# Shaping a minibinder against YslB

The starting design is a 91-residue minibinder modelled against the YslB protein of Lacticaseibacillus saniviri. Its N-terminal loop lies along helices of the target, while two of its strands and the loop joining them cover an acidic stretch of the target's sheet and a neighbouring loop. All structures and effects described here come from a structural model and are plausible predictions that no experiment has checked.

Target sequence: MSSDYSAMRTNTITSPLFGQTFLRDLLLPDLLGEQQSNILYWAGRELAIKLPTAEADVPALFEQAGLGTLSLLSSKKAERHYQLTGDVVQARLDHIDQPDFQLEAGFLAQLLQQDLGIVVEANSQPDAKRHSVELIVGLDPKEAQPMASPLIDDLVD

Starting design: MKLIAGHDGAENYPMIILEAKNKERTKEQLKDAAKVLKEETGVEFSVKITQLGNVRMRAKEPLDISKMKVVETDDFIYIEYGDKKIPIKKD

Each candidate is made from, and compared with, the working design, the best one so far. Substitutions always refer to the binder.

## The strands and their flanking loops

The first candidate is Gly9His/Lys48Leu/Glu72Ile. Lys48 forms a salt bridge with target Asp140, while Gly9 and Glu72 only graze the target. It ranks about the same and is not kept. Leu48 now rests on target Glu143, His9 on Trp42 and Ile72 on Gln35, so added packing may offset the lost charge pair.

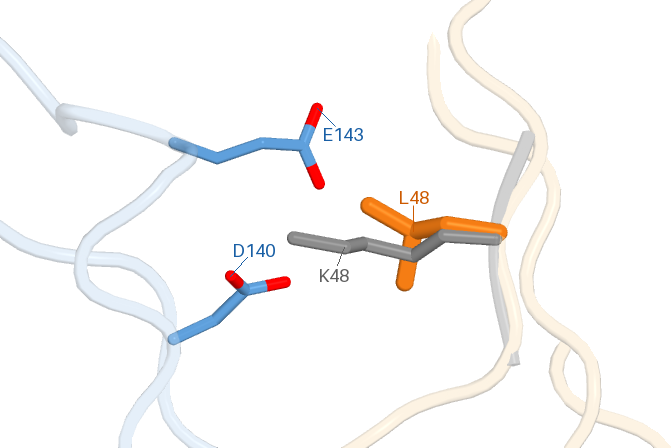
Lys48Leu near target Asp140 and Glu143, with the old side chain gray, the new one orange and target residues blue. The close-ups each come from a single predicted structure, whose polar contacts are dashed; the text goes by what most predictions agree on, which may be fewer bonds.

In Tyr13Phe/Gln51Asn/Leu52Thr, Tyr13 starts against target Gln145 and Pro146, Gln51 hydrogen-bonds to target Glu79, and Leu52 lies on the target's sheet around Ala122 and Gly138. Computed binding falls steeply. The model cannot place this binder reliably, perhaps because shortening both 51 and 52 loosens the loop's hold.

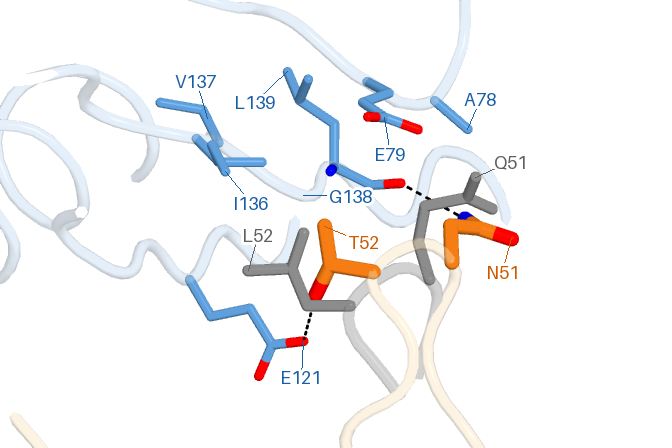
Gln51Asn and Leu52Thr near target Ala78, Glu79, Glu121 and Gly138.

Tyr13Leu/Arg58Tyr changes the same tyrosine and an arginine that pairs with target Glu143 and hydrogen-bonds to Gln145. The candidate ranks worse. Leu13 keeps only target Pro146, and binder Glu11 loses its hydrogen bonds. Tyr58 hydrogen-bonds to target Glu143 but cannot balance its charge, a likely cost.

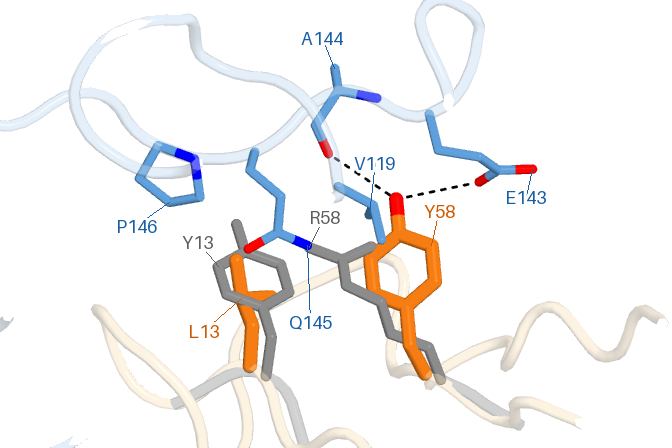
Arg58Tyr and Tyr13Leu near target Val119, Glu143, Gln145 and Pro146.

Ala5Arg/Leu52Ile/Glu72Arg alters the alanine on target Tyr41, the leucine on the sheet and the peripheral glutamate. Computed binding is essentially unchanged, and the starting design stays. The binder shifts, bringing Arg5, Met15 and Ile17 onto target Trp42 but breaking Glu11's hydrogen bonds. Ile52 preserves most of leucine's packing, and gains and losses seem to cancel.

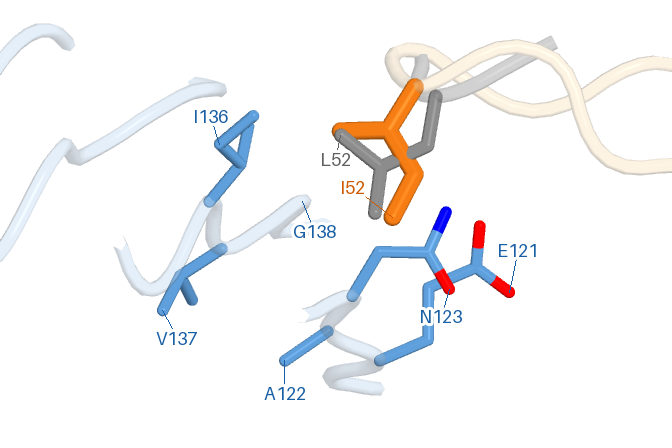
Leu52Ile near target Glu121, Ala122, Ile136 and Gly138.

## The N-terminal loop and the loop at position 51

Leu3Met/Glu11Asp/Tyr13Leu replaces a leucine on target Asn38, a glutamate hydrogen-bonded to target Gln110 and Gln145, and the tyrosine beside target Pro146. Computed binding goes up, and this becomes the working design. Asp11 makes little contact and Leu13 keeps Pro146. Met3 and Ala5 form backbone hydrogen bonds to target Asn38 and Trp42, respectively, while binder Ile4 and Met15 pack on that tryptophan. A better-seated loop may explain the gain, though no single substitution can be credited.

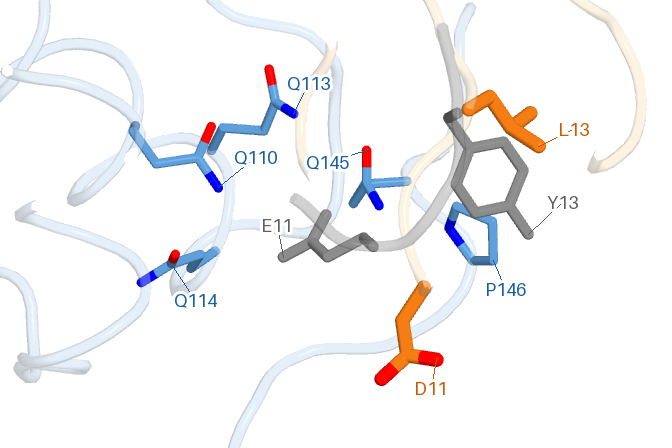
Glu11Asp and Tyr13Leu near target Gln110, Gln145 and Pro146.

Next comes Gln51Glu/Glu72Lys. Gln51 lies against target Ala78 and Gly138 and bonds to Glu79; Glu72 brushes target Gln35. This candidate ranks worse. Lys72 remains marginal, but Glu51 faces target Glu79 with a like charge, probably turning a hydrogen bond into repulsion.

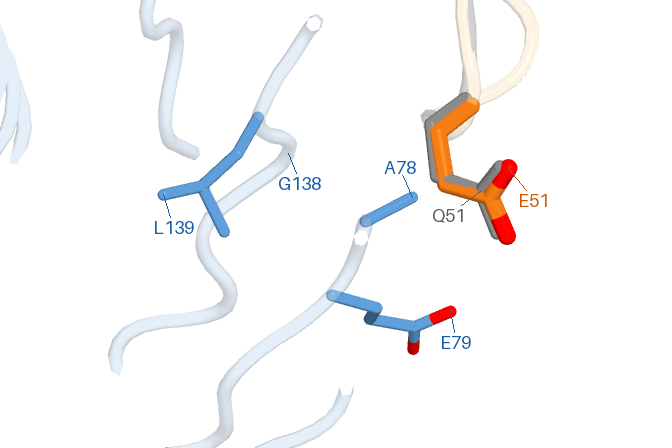
Gln51Glu near target Ala78, Glu79 and Gly138.

His7Phe/Asp11Ile/Met68Glu involves residues with little or no target contact. Computed binding goes down. The binder shifts, with Ile11 settling on target Arg45 and Ile49 while binder Met3 and Ile4 lose their contacts. The new hydrophobic patch may come at the expense of the N-terminus.

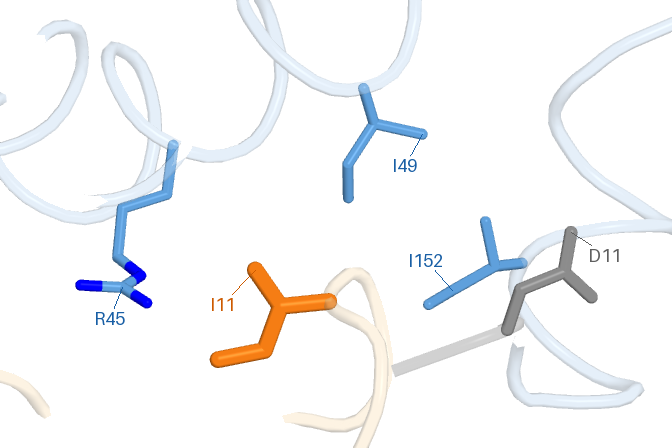
Asp11Ile near target Arg45 and Ile49, with the two designs superimposed.

Met3Leu/Leu13Tyr/Gln51Lys restores the original residues beside target Asn38 and Pro146 and replaces the glutamine bonded to target Glu79. It ranks far worse. Lys51 touches target Ala78 but forms no salt bridge with Glu79, and several contacts with target Trp42 disappear. Position 51 may depend on glutamine's geometry, although the reversions could share the blame.

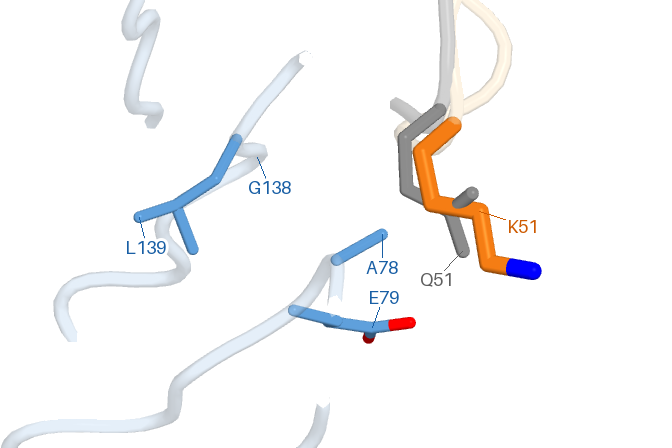
Gln51Lys near target Ala78, Glu79 and Gly138.

## The target's acidic patch and its surroundings

In Asp11Asn/Ser46Asp/Lys48Asn, the aspartate skims target Gln145 and Pro146, the serine hydrogen-bonds to target Glu143, and the lysine pairs with target Asp140. Computed binding drops sharply. Asp46 makes no lasting contact, and Asn48 offers only a hydrogen bond to Glu143. Adding an acid while removing a base probably suits this negative surface poorly.

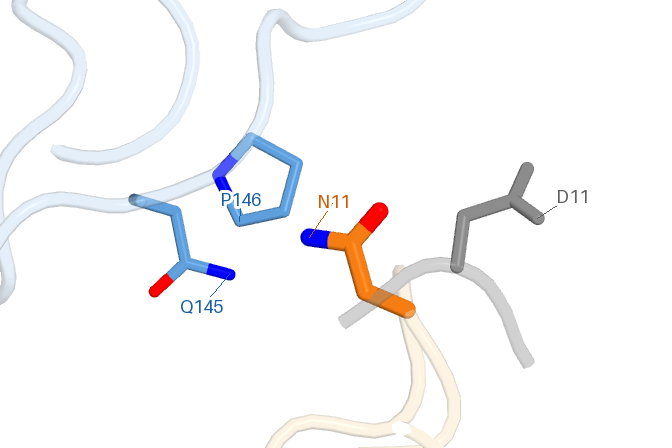
Asp11Asn near target Gln145 and Pro146.

Asp11Asn/Met15Thr pairs the same substitution at 11 with a change to the methionine on target Trp42. The candidate ranks worse. Thr15 still touches the tryptophan and Asn11 packs on target Pro146, though binder Arg56 leaves target Val119. These contacts offer no clear explanation.

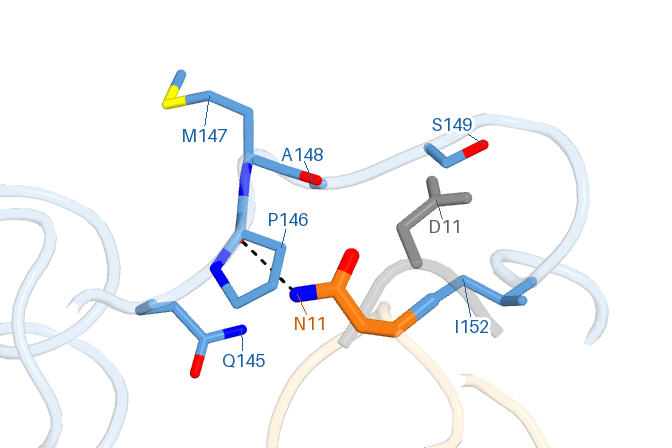
Asp11Asn near target Gln145, Pro146 and Met147.

Ala5Glu/Ser46Arg/Leu52Phe changes the alanine whose backbone bonds to target Trp42, the serine bonded to target Glu143, and the leucine on the sheet. It ranks much worse. Glu5 loses the backbone bond, and Arg46 meets Glu143 without a salt bridge. Phe52 covers more sheet, but binder Gln51 leaves target Ala78, suggesting that the ring crowds its neighbour.

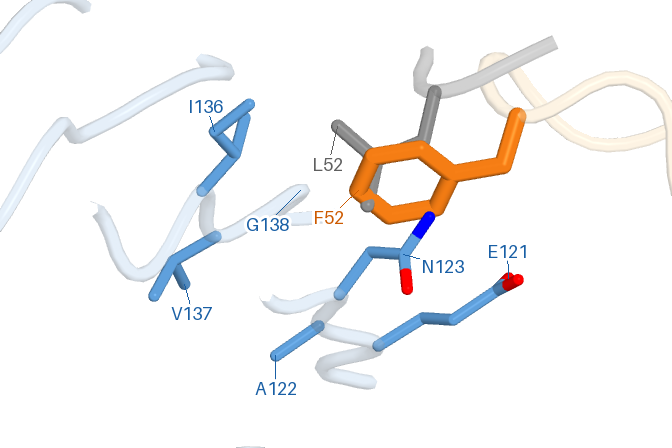
Leu52Phe near target Glu121, Asn123, Ile136 and Gly138.

Asp8Pro/Glu72Arg replaces an aspartate hydrogen-bonded to target Gln113 and the glutamate near target Gln35. The ranking holds about level, and the working design is retained. Pro8 only brushes target Glu46, binder Ala5 loses its bond to target Trp42, and Arg72 packs on Gln35. Neither lost hydrogen bond appears essential.

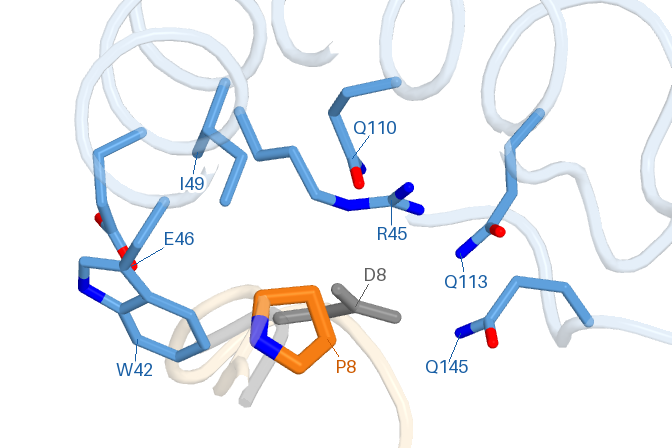
Asp8Pro near target Trp42, Glu46 and Gln113.

Ala5Val/Asn12Asp/Arg58Phe alters the alanine at target Trp42, an asparagine loosely near target Gln110, and the arginine paired with target Glu143. Computed binding goes down. Val5 keeps its backbone bond, while Asp12 loses contact. Phe58 packs on target Val119 and Glu143, but neither it nor binder Arg56 pairs with that glutamate, which likely leaves its charge poorly compensated.

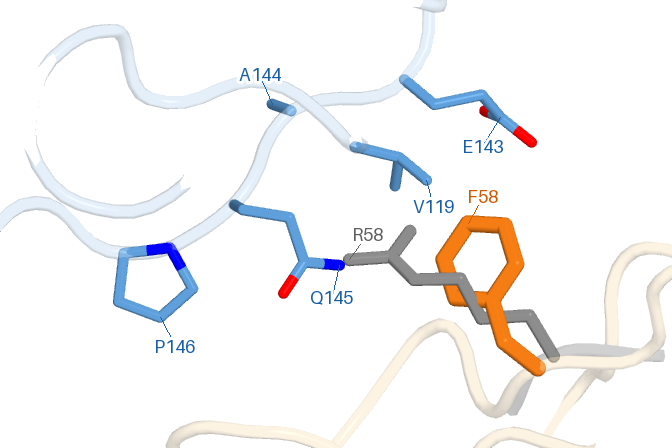
Arg58Phe near target Val119, Glu143 and Gln145.

Gln51Met/Arg58Glu replaces the partners of target Glu79 and Glu143 together. This candidate ranks far worse. Met51 packs on target Ala78 without bonding to Glu79, and Glu58 brings negative charge beside Glu143. Binder Lys48 picks up a salt bridge to Glu143, apparently too little to compensate.

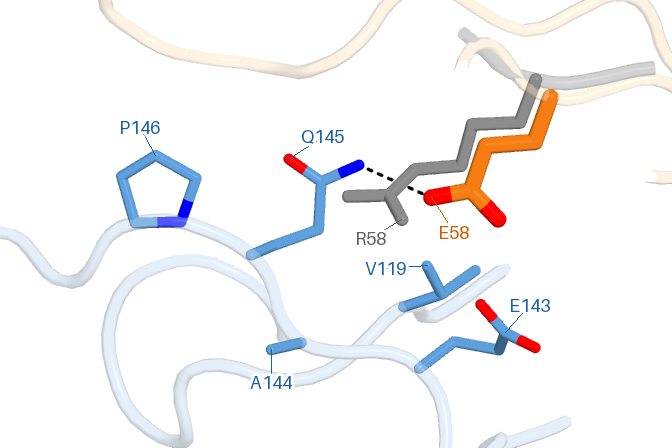
Arg58Glu near target Val119, Glu143 and Gln145.

Asn12Ser/Lys48Met/Arg56Glu changes the lightly engaged asparagine, the lysine paired with target Asp140, and an arginine that lies on target Val119 and bridges to Asp140 and Glu143. Computed binding goes down heavily. No dependable binding arrangement emerges, plausibly because both basic partners of Asp140 are gone and one is now an acid.

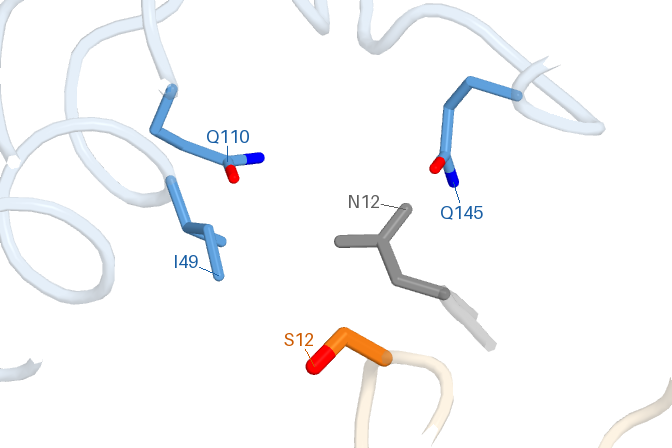
Asn12Ser near target Ile49, Gln110 and Gln145, with the two designs superimposed.

In Asp8Lys/Asn54Lys, the original residues hydrogen-bond to target Gln113 and Glu121, respectively. The candidate ranks worse. Lys8 only grazes target Glu46 and Lys54 only grazes Glu121, so neither charge finds a partner. Since the Gln113 bond was lost harmlessly with proline, the loss of Asn54's bond is the likelier cause.

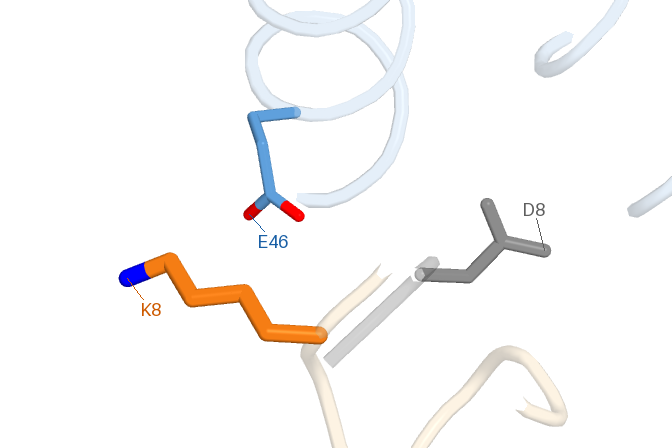
Asp8Lys near target Glu46, with the two designs superimposed.

Thr50Ser/Arg58Lys changes a threonine that packs against and hydrogen-bonds to target Glu121, along with the arginine at target Glu143. Computed binding goes up, and both substitutions are kept. Ser50 retains the hydrogen bond. Lys58 retains the salt bridge, packs along target Val119, Glu143 and Gln145, and bonds to the backbone of Ala144. Binder Ile17 and Leu13 gain contacts as Met3 and Ile4 let go. Slimmer side chains with the same chemistry may allow a closer fit.

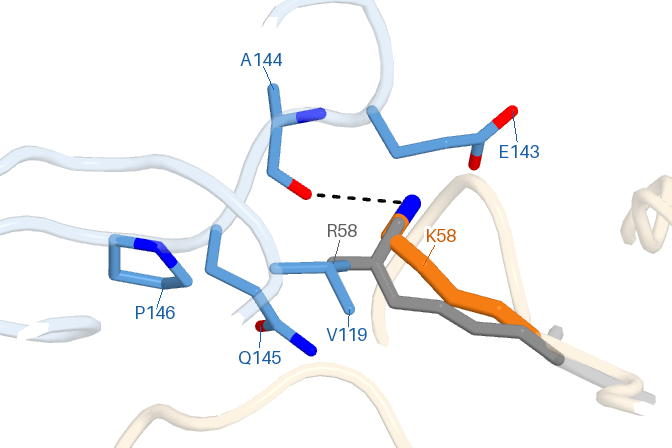
Arg58Lys near target Val119, Glu143, Ala144 and Gln145.

## What YslB asks of a binder

The best design overall carries Leu3Met/Glu11Asp/Tyr13Leu/Thr50Ser/Arg58Lys and ranks far better than the start, with a confidently predicted interface.

Final design: MKMIAGHDGADNLPMIILEAKNKERTKEQLKDAAKVLKEETGVEFSVKISQLGNVRMKAKEPLDISKMKVVETDDFIYIEYGDKKIPIKKD

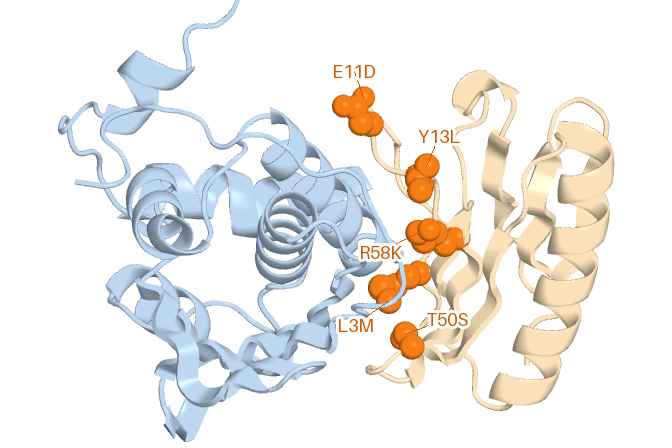
The final complex, with the target pale blue, the binder pale orange and the substituted side chains as orange spheres.

The predictions favor a binder that complements the acidic patch at target Glu121, Asp140 and Glu143. This means basic side chains at binder positions 56 and 58, with lysine at 58 in the best design, and small hydrogen-bond donors at 46, 50 and 54. Lys48 adds a salt bridge, though a candidate with leucine there holds its rank. In the adjoining loop, the model prefers glutamine at 51, facing target Glu79, and a medium aliphatic residue at 52.

The N-terminal loop is more adaptable, and its contacts shift between designs. In the best one, binder Gly9, Asn12 and Leu13 hydrogen-bond to target Glu46, Gln110 and Gln145, while binder Met15 and Ile17 pack on target Val119 and Trp42, respectively. Position 72 seems to matter little.

Because substitutions come in groups, individual assignments remain inferences. Still, the predictions disfavor acids at binder positions 46, 51, 56 and 58, aromatic rings at 52 and 58, and long basic side chains at 46, 51 and 54, where they approach a target acid without pairing with it.